# Fitting a helical minibinder to an Rx N-terminal domain

The target is a rosid Rx N-terminal domain-containing protein, possibly just one domain of it: MDIASIKCLINSISRFVHLVSSQTSKRIPIQKDYRTIVDVLKLLKSLLDEVVDFKIPSDDILYKECDELDMAVNGAREFMEKWSPKSSKILSVSANLLFR

The starting minibinder has 87 residues: MDFFERLFRRIIKSIDKLIDRIIRLLKNDGKKDAAPKVEKIRRKIRERAKEFKQELKKRRNEADDEYDDDDDDDDRDRRRRRDRDDD

Backbone model:
């Protein structure tokens, strides 16, 4: 219908880039791998920002591709959030549940 | 590691499809001046993806050296092989 799919993807990219950028520790072994994705996604975001300004014609294929990429980016963010240094708090909660 | 490599390849493939579609739409809409800029970005993305795949392959080879280097690993400490045999 409109550019909502593109703007949604832009937002998801920004959230992922912010998450990775806020991780300054070298404790996460995959940090360099996530930086590579960030570099690629930053390039794509700069392109998408211009595409929104160009007001290109509505295209269902474009929006479907945006939605698929949006799902992949959100999945990567969720995976990283679960393996962050604070995930040990989740394990502590699980041990407490065993006491019931 | 296979999960992250698959995720990265999925993202790169999806990005490439998306950019290809954008380029086609720009050209069809008469915005030919914008298409070269988008192509340059796609090339940069492909270069970064290639570098990453090579890094993963190198990292995997370091973990799996027993396949390719098992016979030669012990020879590093034995450089006593001389071709100055006395004949």
């Amino acid at each position: 219908m409109d550019i909502a799919s593109i703007k949604c993807l832009i937002n998801s990219i920004s959230r992922f880039v912010h998450l990775v950028s806020s991780q300054t520790s070298k404790r996460i072994p995959i940090q360099k791998d996530y930086r590579t994705i960030v570099d690629v996604l930053k390039l794509l975001k700069s392109l998408l920002d211009e595409v929104v300004d160009f007001k290109i014609p509505s295209d269902d294929i474009l929006y479907k591709e945006c939605d698929e990429l949006d799902m992949a980016v959100n999945g990567a963010r969720e995976f990283m959030e679960k393996w962050s240094p604070k995930s040990s708090k989740i394990l502590s909660v699980s041990a407490n549940l065993l006491f019931r | 590691m296979d999960f992250f490599e698959r995720l990265f390849r999925r993202i790169i493939k999806s990005i490439d499809k998306l950019i290809d579609r954008i380029i086609r739409l720009l050209k069809n809409d008469g915005k030919k001046d914008a298409a070269p800029k988008v192509e340059k970005i796609r090339r940069k993305i492909r270069e970064r993806a290639k570098e990453f795949k090579q890094e993963l392959k190198k990292r995997r080879n370091e973990a799996d050296d027993e396949y390719d280097d098992d016979d030669d690993d012990d020879d590093r400490d034995r450089r006593r092989r001389r071709d100055r045999d006395d004949d």

The target's site is a largely hydrophobic helical surface, including Ile37, Val40, Leu43, Leu47, Leu62 and Leu69, bordered by acidic Asp33, Asp39, Asp59 and Glu65. The binder covers it with two helices. All structures and binding effects described here are predicted by computer, and none has been measured.

Each step mutates the working design, the best so far. Mutations always belong to the binder, and the residues they touch belong to the target.

## The middle of helix 1

What happens when F3Y and F4M alter rings resting on Phe79 and around Tyr34, while I15E and L18I replace residues touching Leu44? Expected binding is about the same, so the starting design stays. The binder's Glu15 hydrogen-bonds to the backbone of target Leu41, which may offset the cost of placing a charge among hydrophobic residues.

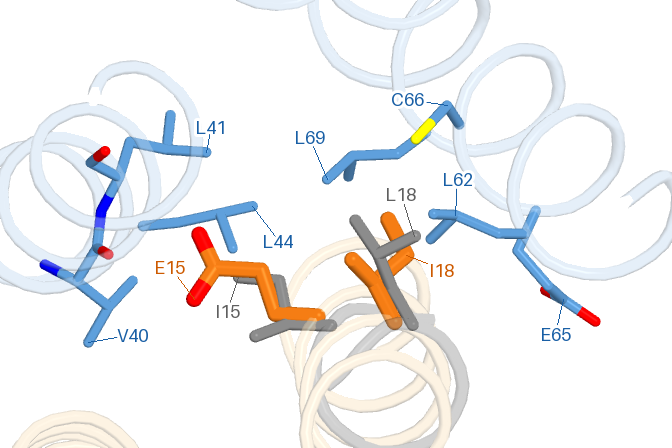
L18I and I15E near target Leu41, Leu44 and Leu69, with old side chains gray, new ones orange and target residues blue. Throughout, dashed lines are the polar contacts of just the one model drawn; some don't hold up in repeat predictions, and the text doesn't count them.

The binder's Leu18 touches Leu44, Leu62, Glu65 and Cys66, and its Ala34 touches Phe54. What do L18A and A34V do? The result is expected to be a comparable binder and is not kept. Valine still meets Phe54, while alanine only grazes the target, so the contacts do not explain this tolerance.

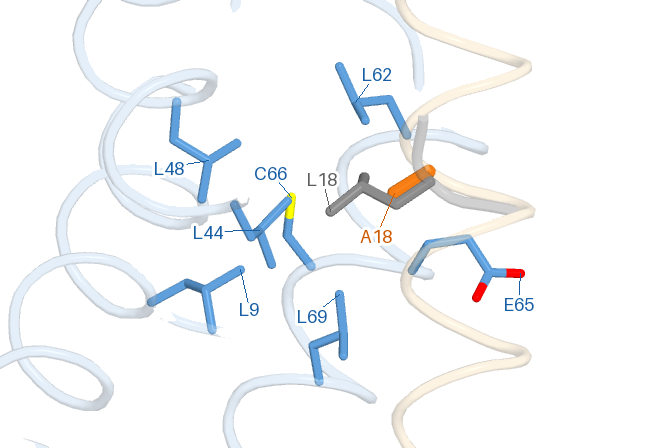
L18A among target Leu44, Leu62, Glu65 and Leu69.

How about I11L, where isoleucine only brushes Ile37, Leu69 and Ala72, together with S14G on Leu69, K17R on Glu65 and A34E on Phe54? This is expected to be a stronger binder, and all four mutations enter the working design. The binder's Leu11 now rests against Leu41, and its Arg17 forms a salt bridge with Glu65. Closer packing and charge pairing may both contribute.

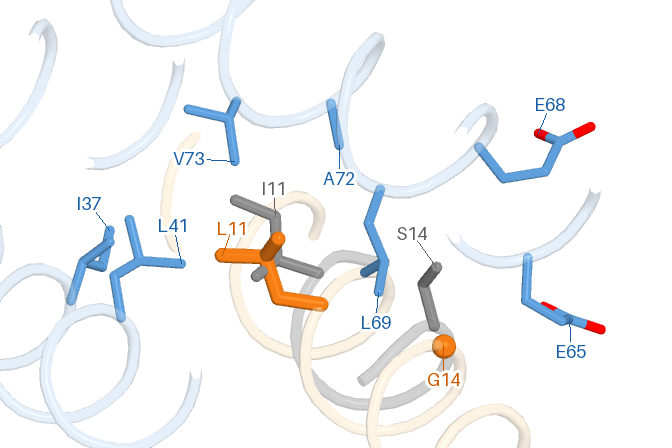
I11L and S14G near target Ile37, Leu41, Glu65 and Leu69.

## Around the target's Asp33 and Ile37

The binder's Phe8 now lies on Thr36 and Val40, and its Lys31 hydrogen-bonds to the backbone of Phe54 and Lys55. What follows from F8L and K31Q? A stronger binder is expected, and both are carried forward. Leucine meets Ile37 and Val40, and glutamine keeps the Phe54 bond. Leucine may fit this aliphatic patch better than a ring, though neither mutation is tested alone.

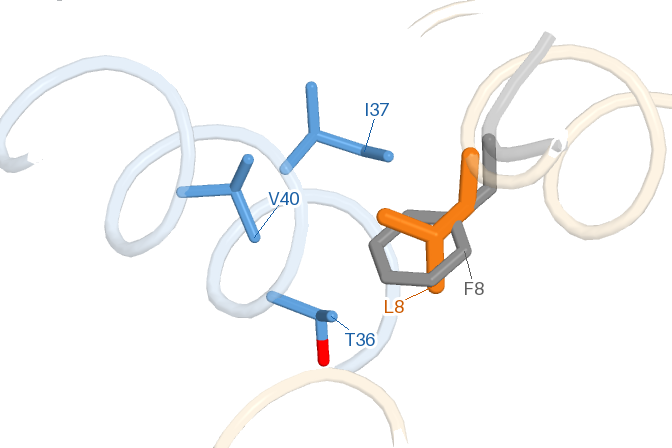
F8L beside target Thr36, Ile37 and Val40.

What comes of F4W on Asp33 and Tyr34, G14K near Glu65 and Leu69, I19H on Leu47 and K44F on Leu43? The design is expected to be a far weaker binder. Tryptophan also reaches Ile37, Phe79 and Met80, and lysine pairs with Glu68, but the binder's Leu18 loses Glu65 and Leu69. The added bulk may disturb how helix 1 sits.

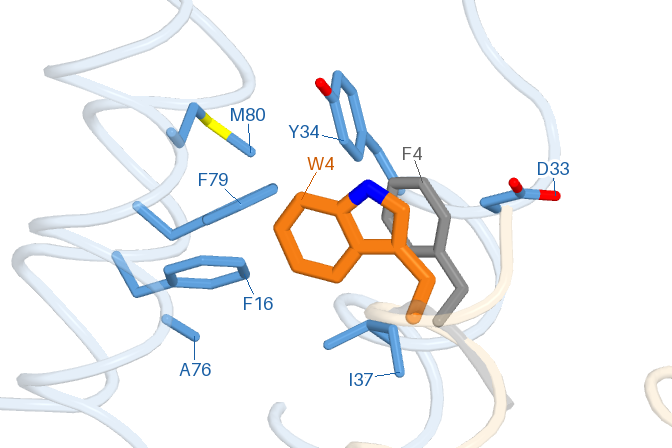
F4W among target Asp33, Tyr34, Phe79 and Met80.

The binder's Phe52 covers Asp33 and Thr36, while its Glu5 has no lasting contact. How do E5L and F52V fare? They are expected to give a much weaker binder. Leucine stays clear of the target and valine retains only Thr36, which suggests that the missing ring is responsible.

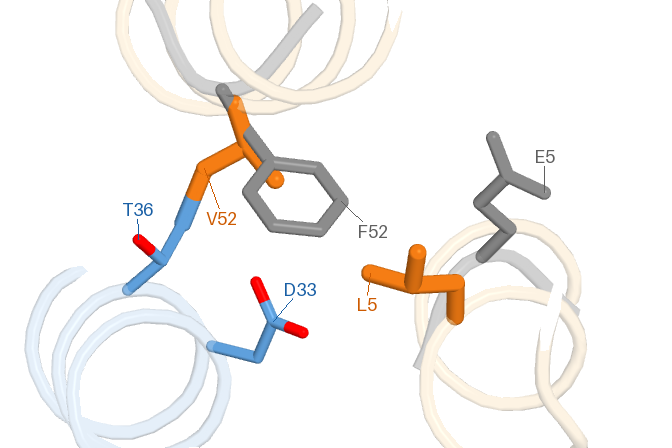
F52V and E5L, with target Asp33 and Thr36.

What if F52Y changes that ring instead, alongside L11R on Ile37 and Leu41, R21K at the Asp59 salt bridge and Q31K at the Phe54 backbone? A far weaker binder is expected. The salt bridge survives, but the backbone bond disappears and tyrosine loses Asp33. Arginine turns toward Ala72 and Phe99, perhaps because its charge suits the old hydrophobic niche poorly.

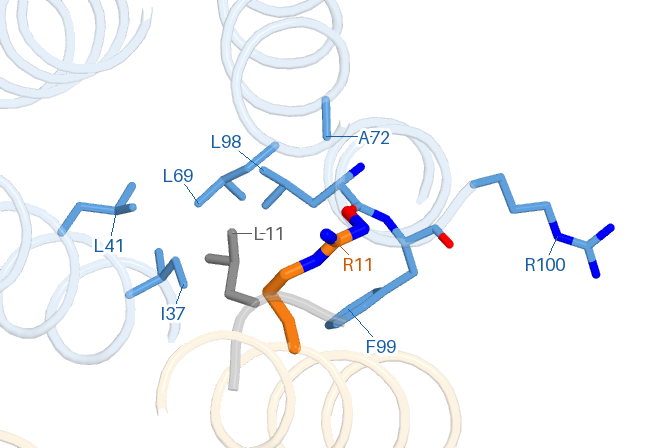
L11R near target Ile37, Leu41, Ala72 and Phe99.

## Along the length of helix 1

How does the design respond to M1I away from the interface, R10E on Ala72, I15L on Leu44 and Leu69, and R17I on Glu65? Predicted binding weakens greatly. Glutamate makes no lasting contact and leucine keeps only Leu44. Isoleucine still touches Glu65, but removing positive charges near an acidic surface probably hurts.

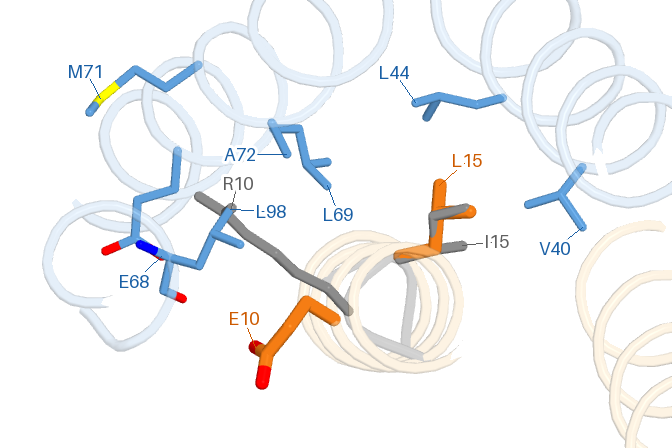
I15L and R10E near target Leu44, Leu69 and Ala72.

Consider F4Q on Asp33 and Tyr34, R10K on Ala72, I22E on Leu47, Val51 and Leu62, and L26I on Phe54 and Ile56. Where does this lead? It is expected to be a much weaker binder, and it shifts on the target. Glutamine hydrogen-bonds to Asp33, but glutamate loses Leu47 and the new isoleucine loses Phe54. A carboxylate in a hydrophobic patch is one likely cost.

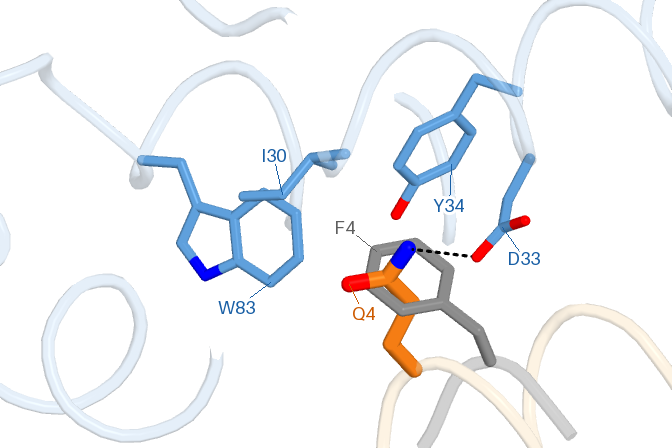
F4Q near target Ile30, Asp33 and Tyr34, with the old binder overlaid on the new pose.

The binder's Arg21 pairs with Asp59, and its Val38 touches Leu47 and Phe54. What of R21I and V38D, with G14S near Leu69 and E55Q off the interface? Expected binding is far weaker, and the binder moves. Isoleucine keeps Ile61 and Leu62 but cannot form the salt bridge, while aspartate merely skims Phe54. Both swaps appear to mismatch their surroundings.

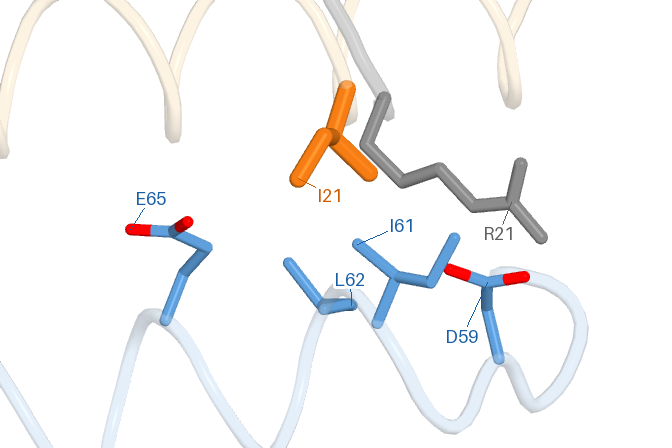
R21I beside target Asp59, Ile61, Leu62 and Glu65.

Does anything change with F3Y on Ala76 and Phe79, I19N on Leu47, and K44H and I45L on Leu43? This variant is expected to be a far weaker binder. It settles differently, with leucine adding Val40 and Leu44, but asparagine hardly reaches Leu47 and the binder's Leu7 and Leu8 leave Ile37. The losses along helix 1 may outweigh the gains.

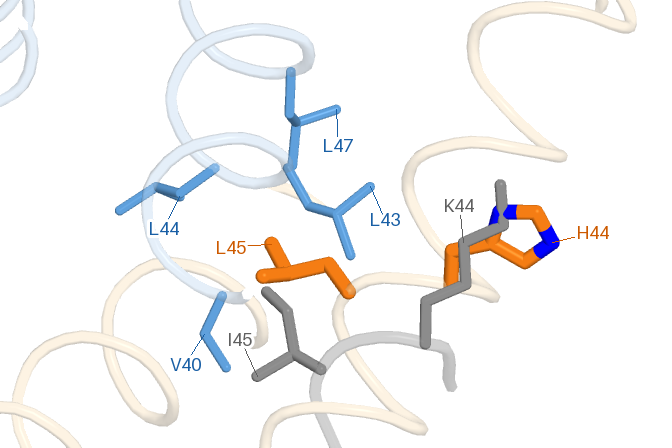
I45L and K44H against target Val40, Leu43, Leu44 and Leu47.

What results from F4Y on Asp33 and Tyr34, L8P on Ile37 and Val40, L26M on Phe54 and Ile56, and D29T on Pro57? The expectation is a much weaker binder. Tyrosine moves to Ile30, Phe79 and Phe99, and methionine loses hold of the target. Proline touches Tyr34 and Ile37 but, lacking a backbone amide hydrogen, may distort helix 1.

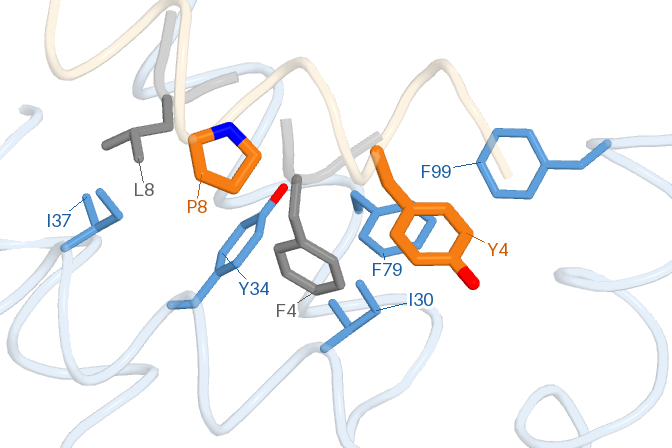
F4Y and L8P near target Tyr34, Ile37 and Phe79, with the old binder overlaid on the new pose.

## The acidic rim

The binder's Leu25 touches Ile56, Asp59 and Leu62, and its Ile41 touches Leu43 and Leu47. How do L25W and I41K fare, with K37R near Glu50 and M1E off the interface? A far weaker binder is expected, although tryptophan hydrogen-bonds to Asp59 and both new basic residues pair with Glu50. These polar gains may not repay the packing they give up on Leu62 and Leu43.

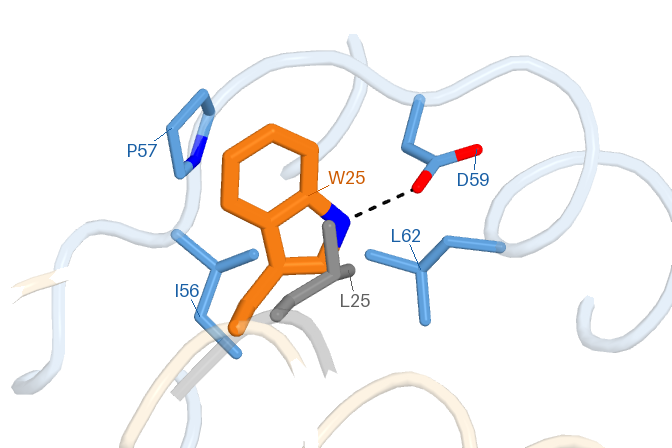
L25W beside target Ile56, Pro57, Asp59 and Leu62.

What happens when R21E and R48N replace the partners of Asp59 and Asp39, along with E34A on Phe54 and K37R near Glu50? Predicted binding falls sharply. Glutamate puts a negative charge beside Asp59, and asparagine loses both the Asp39 salt bridge and a hydrogen bond to Thr36. Poorer charge matching is the likely cause, even though the binder's Arg24 picks up Asp59.

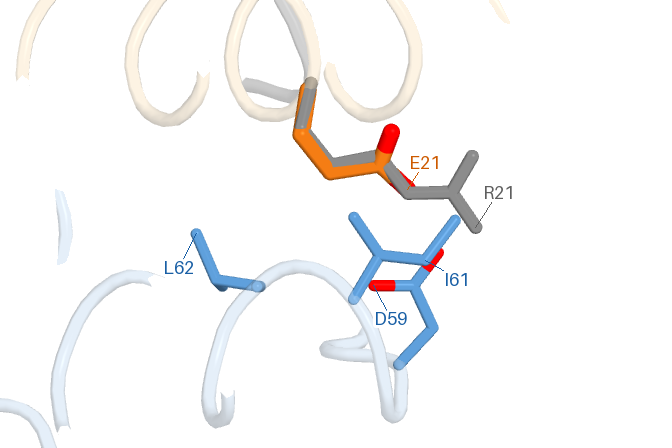
R21E beside target Asp59, Ile61 and Leu62.

The binder's Phe4 and Phe52 both lean on Asp33. What do F4M and F52V bring? The pair is expected to make a much weaker binder. Methionine meets Tyr34 and Phe79, valine meets Thr36, and neither holds Asp33. Since F4M was tolerated in the first step, among different neighbours, F52V is the likelier cause.

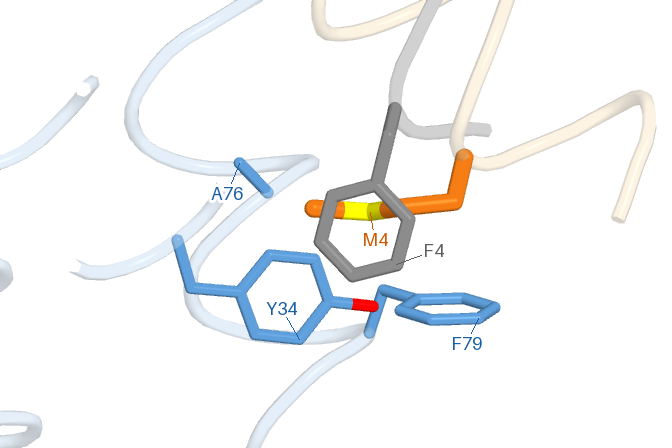
F4M near target Tyr34, Ala76 and Phe79, with the old binder overlaid on the new pose.

## The face of helix 2

What about valines through R10V on Ala72, L18V on Leu62, Glu65 and Leu69, and I41V on Leu43 and Leu47, plus E55I off the interface? This is expected to be a far weaker binder. The binder's Val41 keeps its partners, but its Val18 trades Leu62 and Leu69 for Cys66 and its Val10 scarcely reaches Ala72. Position 18 tolerated alanine earlier, so the losses may be cumulative.

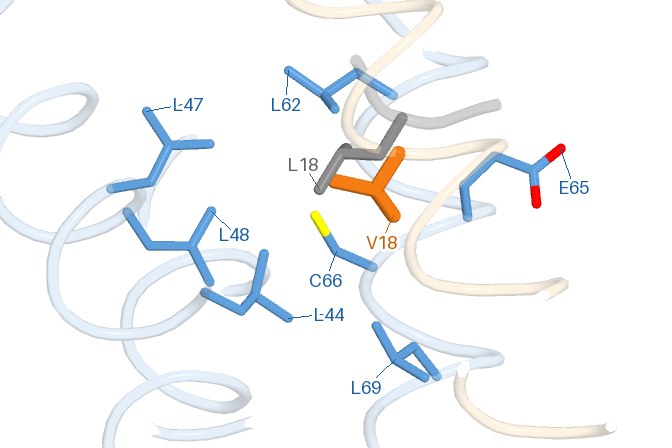
L18V among target Leu62, Glu65, Cys66 and Leu69.

How does R48K at Thr36, Asp39 and Val40 combine with Q31N at the Phe54 backbone, F52V on Asp33 and Thr36, and D20A off the interface? A much weaker binder is expected. Lysine preserves the Asp39 salt bridge without the Thr36 hydrogen bond, asparagine loses contact, and valine again misses Asp33. Shorter reach may explain each loss.

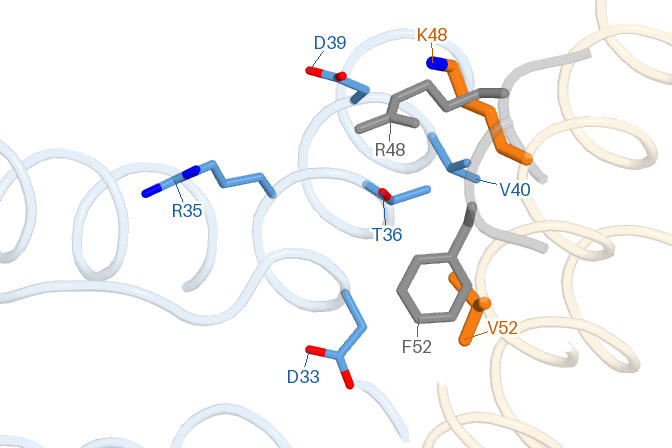
R48K and F52V near target Asp33, Thr36, Asp39 and Val40.

What follows from I41N on Leu43 and Leu47, with D87Q in the tail, clear of the target? The design is expected to be a weaker binder. Asparagine keeps only Leu47 and glutamine makes no lasting contact, so a polar side chain facing leucines is the probable cause.

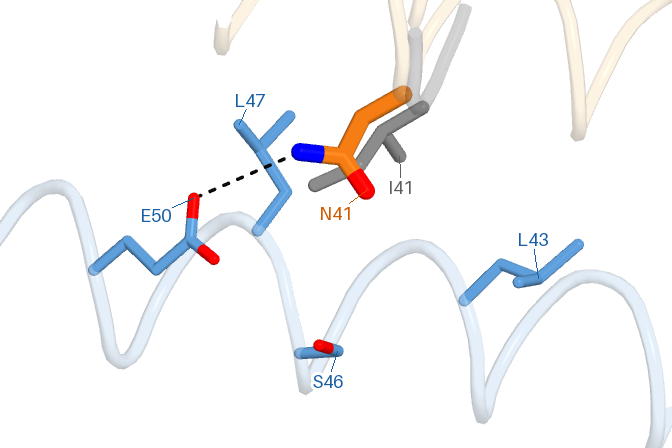
I41N beside target Leu43, Ser46, Leu47 and Glu50.

## The whole interface

The best design comes from the fourth step and carries F8L, I11L, S14G, K17R, K31Q and A34E. It is expected to be a far stronger binder than the start, and its interface is predicted with confidence.

Its sequence is: MDFFERLLRRLIKGIDRLIDRIIRLLKNDGQKDEAPKVEKIRRKIRERAKEFKQELKKRRNEADDEYDDDDDDDDRDRRRRRDRDDD

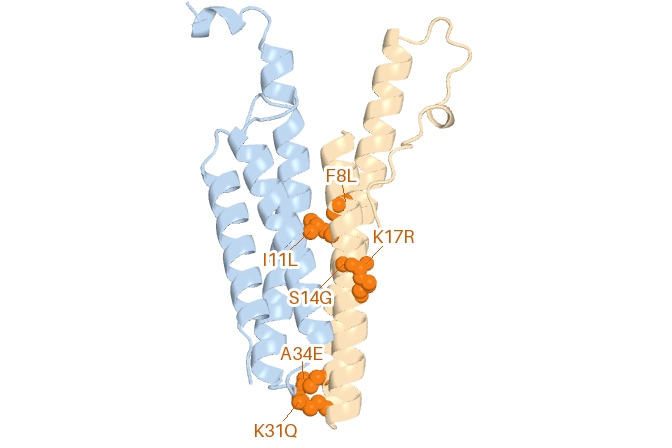
The final complex, with the target pale blue, the binder pale orange and side chains that differ from the start as orange spheres.

The predictions favor an aliphatic binder face: leucines at 8 and 11 against the target's Ile37, and hydrophobic residues at 19, 22, 25, 26, 38 and 41 over its Leu43, Leu47, Phe54 and Leu62. Around that face, they favor binder arginines at 17, 21 and 48 facing Glu65, Asp59 and Asp39, glutamine at 31 for the Phe54 backbone, and phenylalanine at 52 and, less clearly, at 4.

They disfavor charges at binder positions 11, 22, 38 and 41, an acid facing Asp59, proline within helix 1, and extra bulk that displaces existing packing. Because the mutations come in groups, these preferences are inferences, best supported at positions 41 and 52.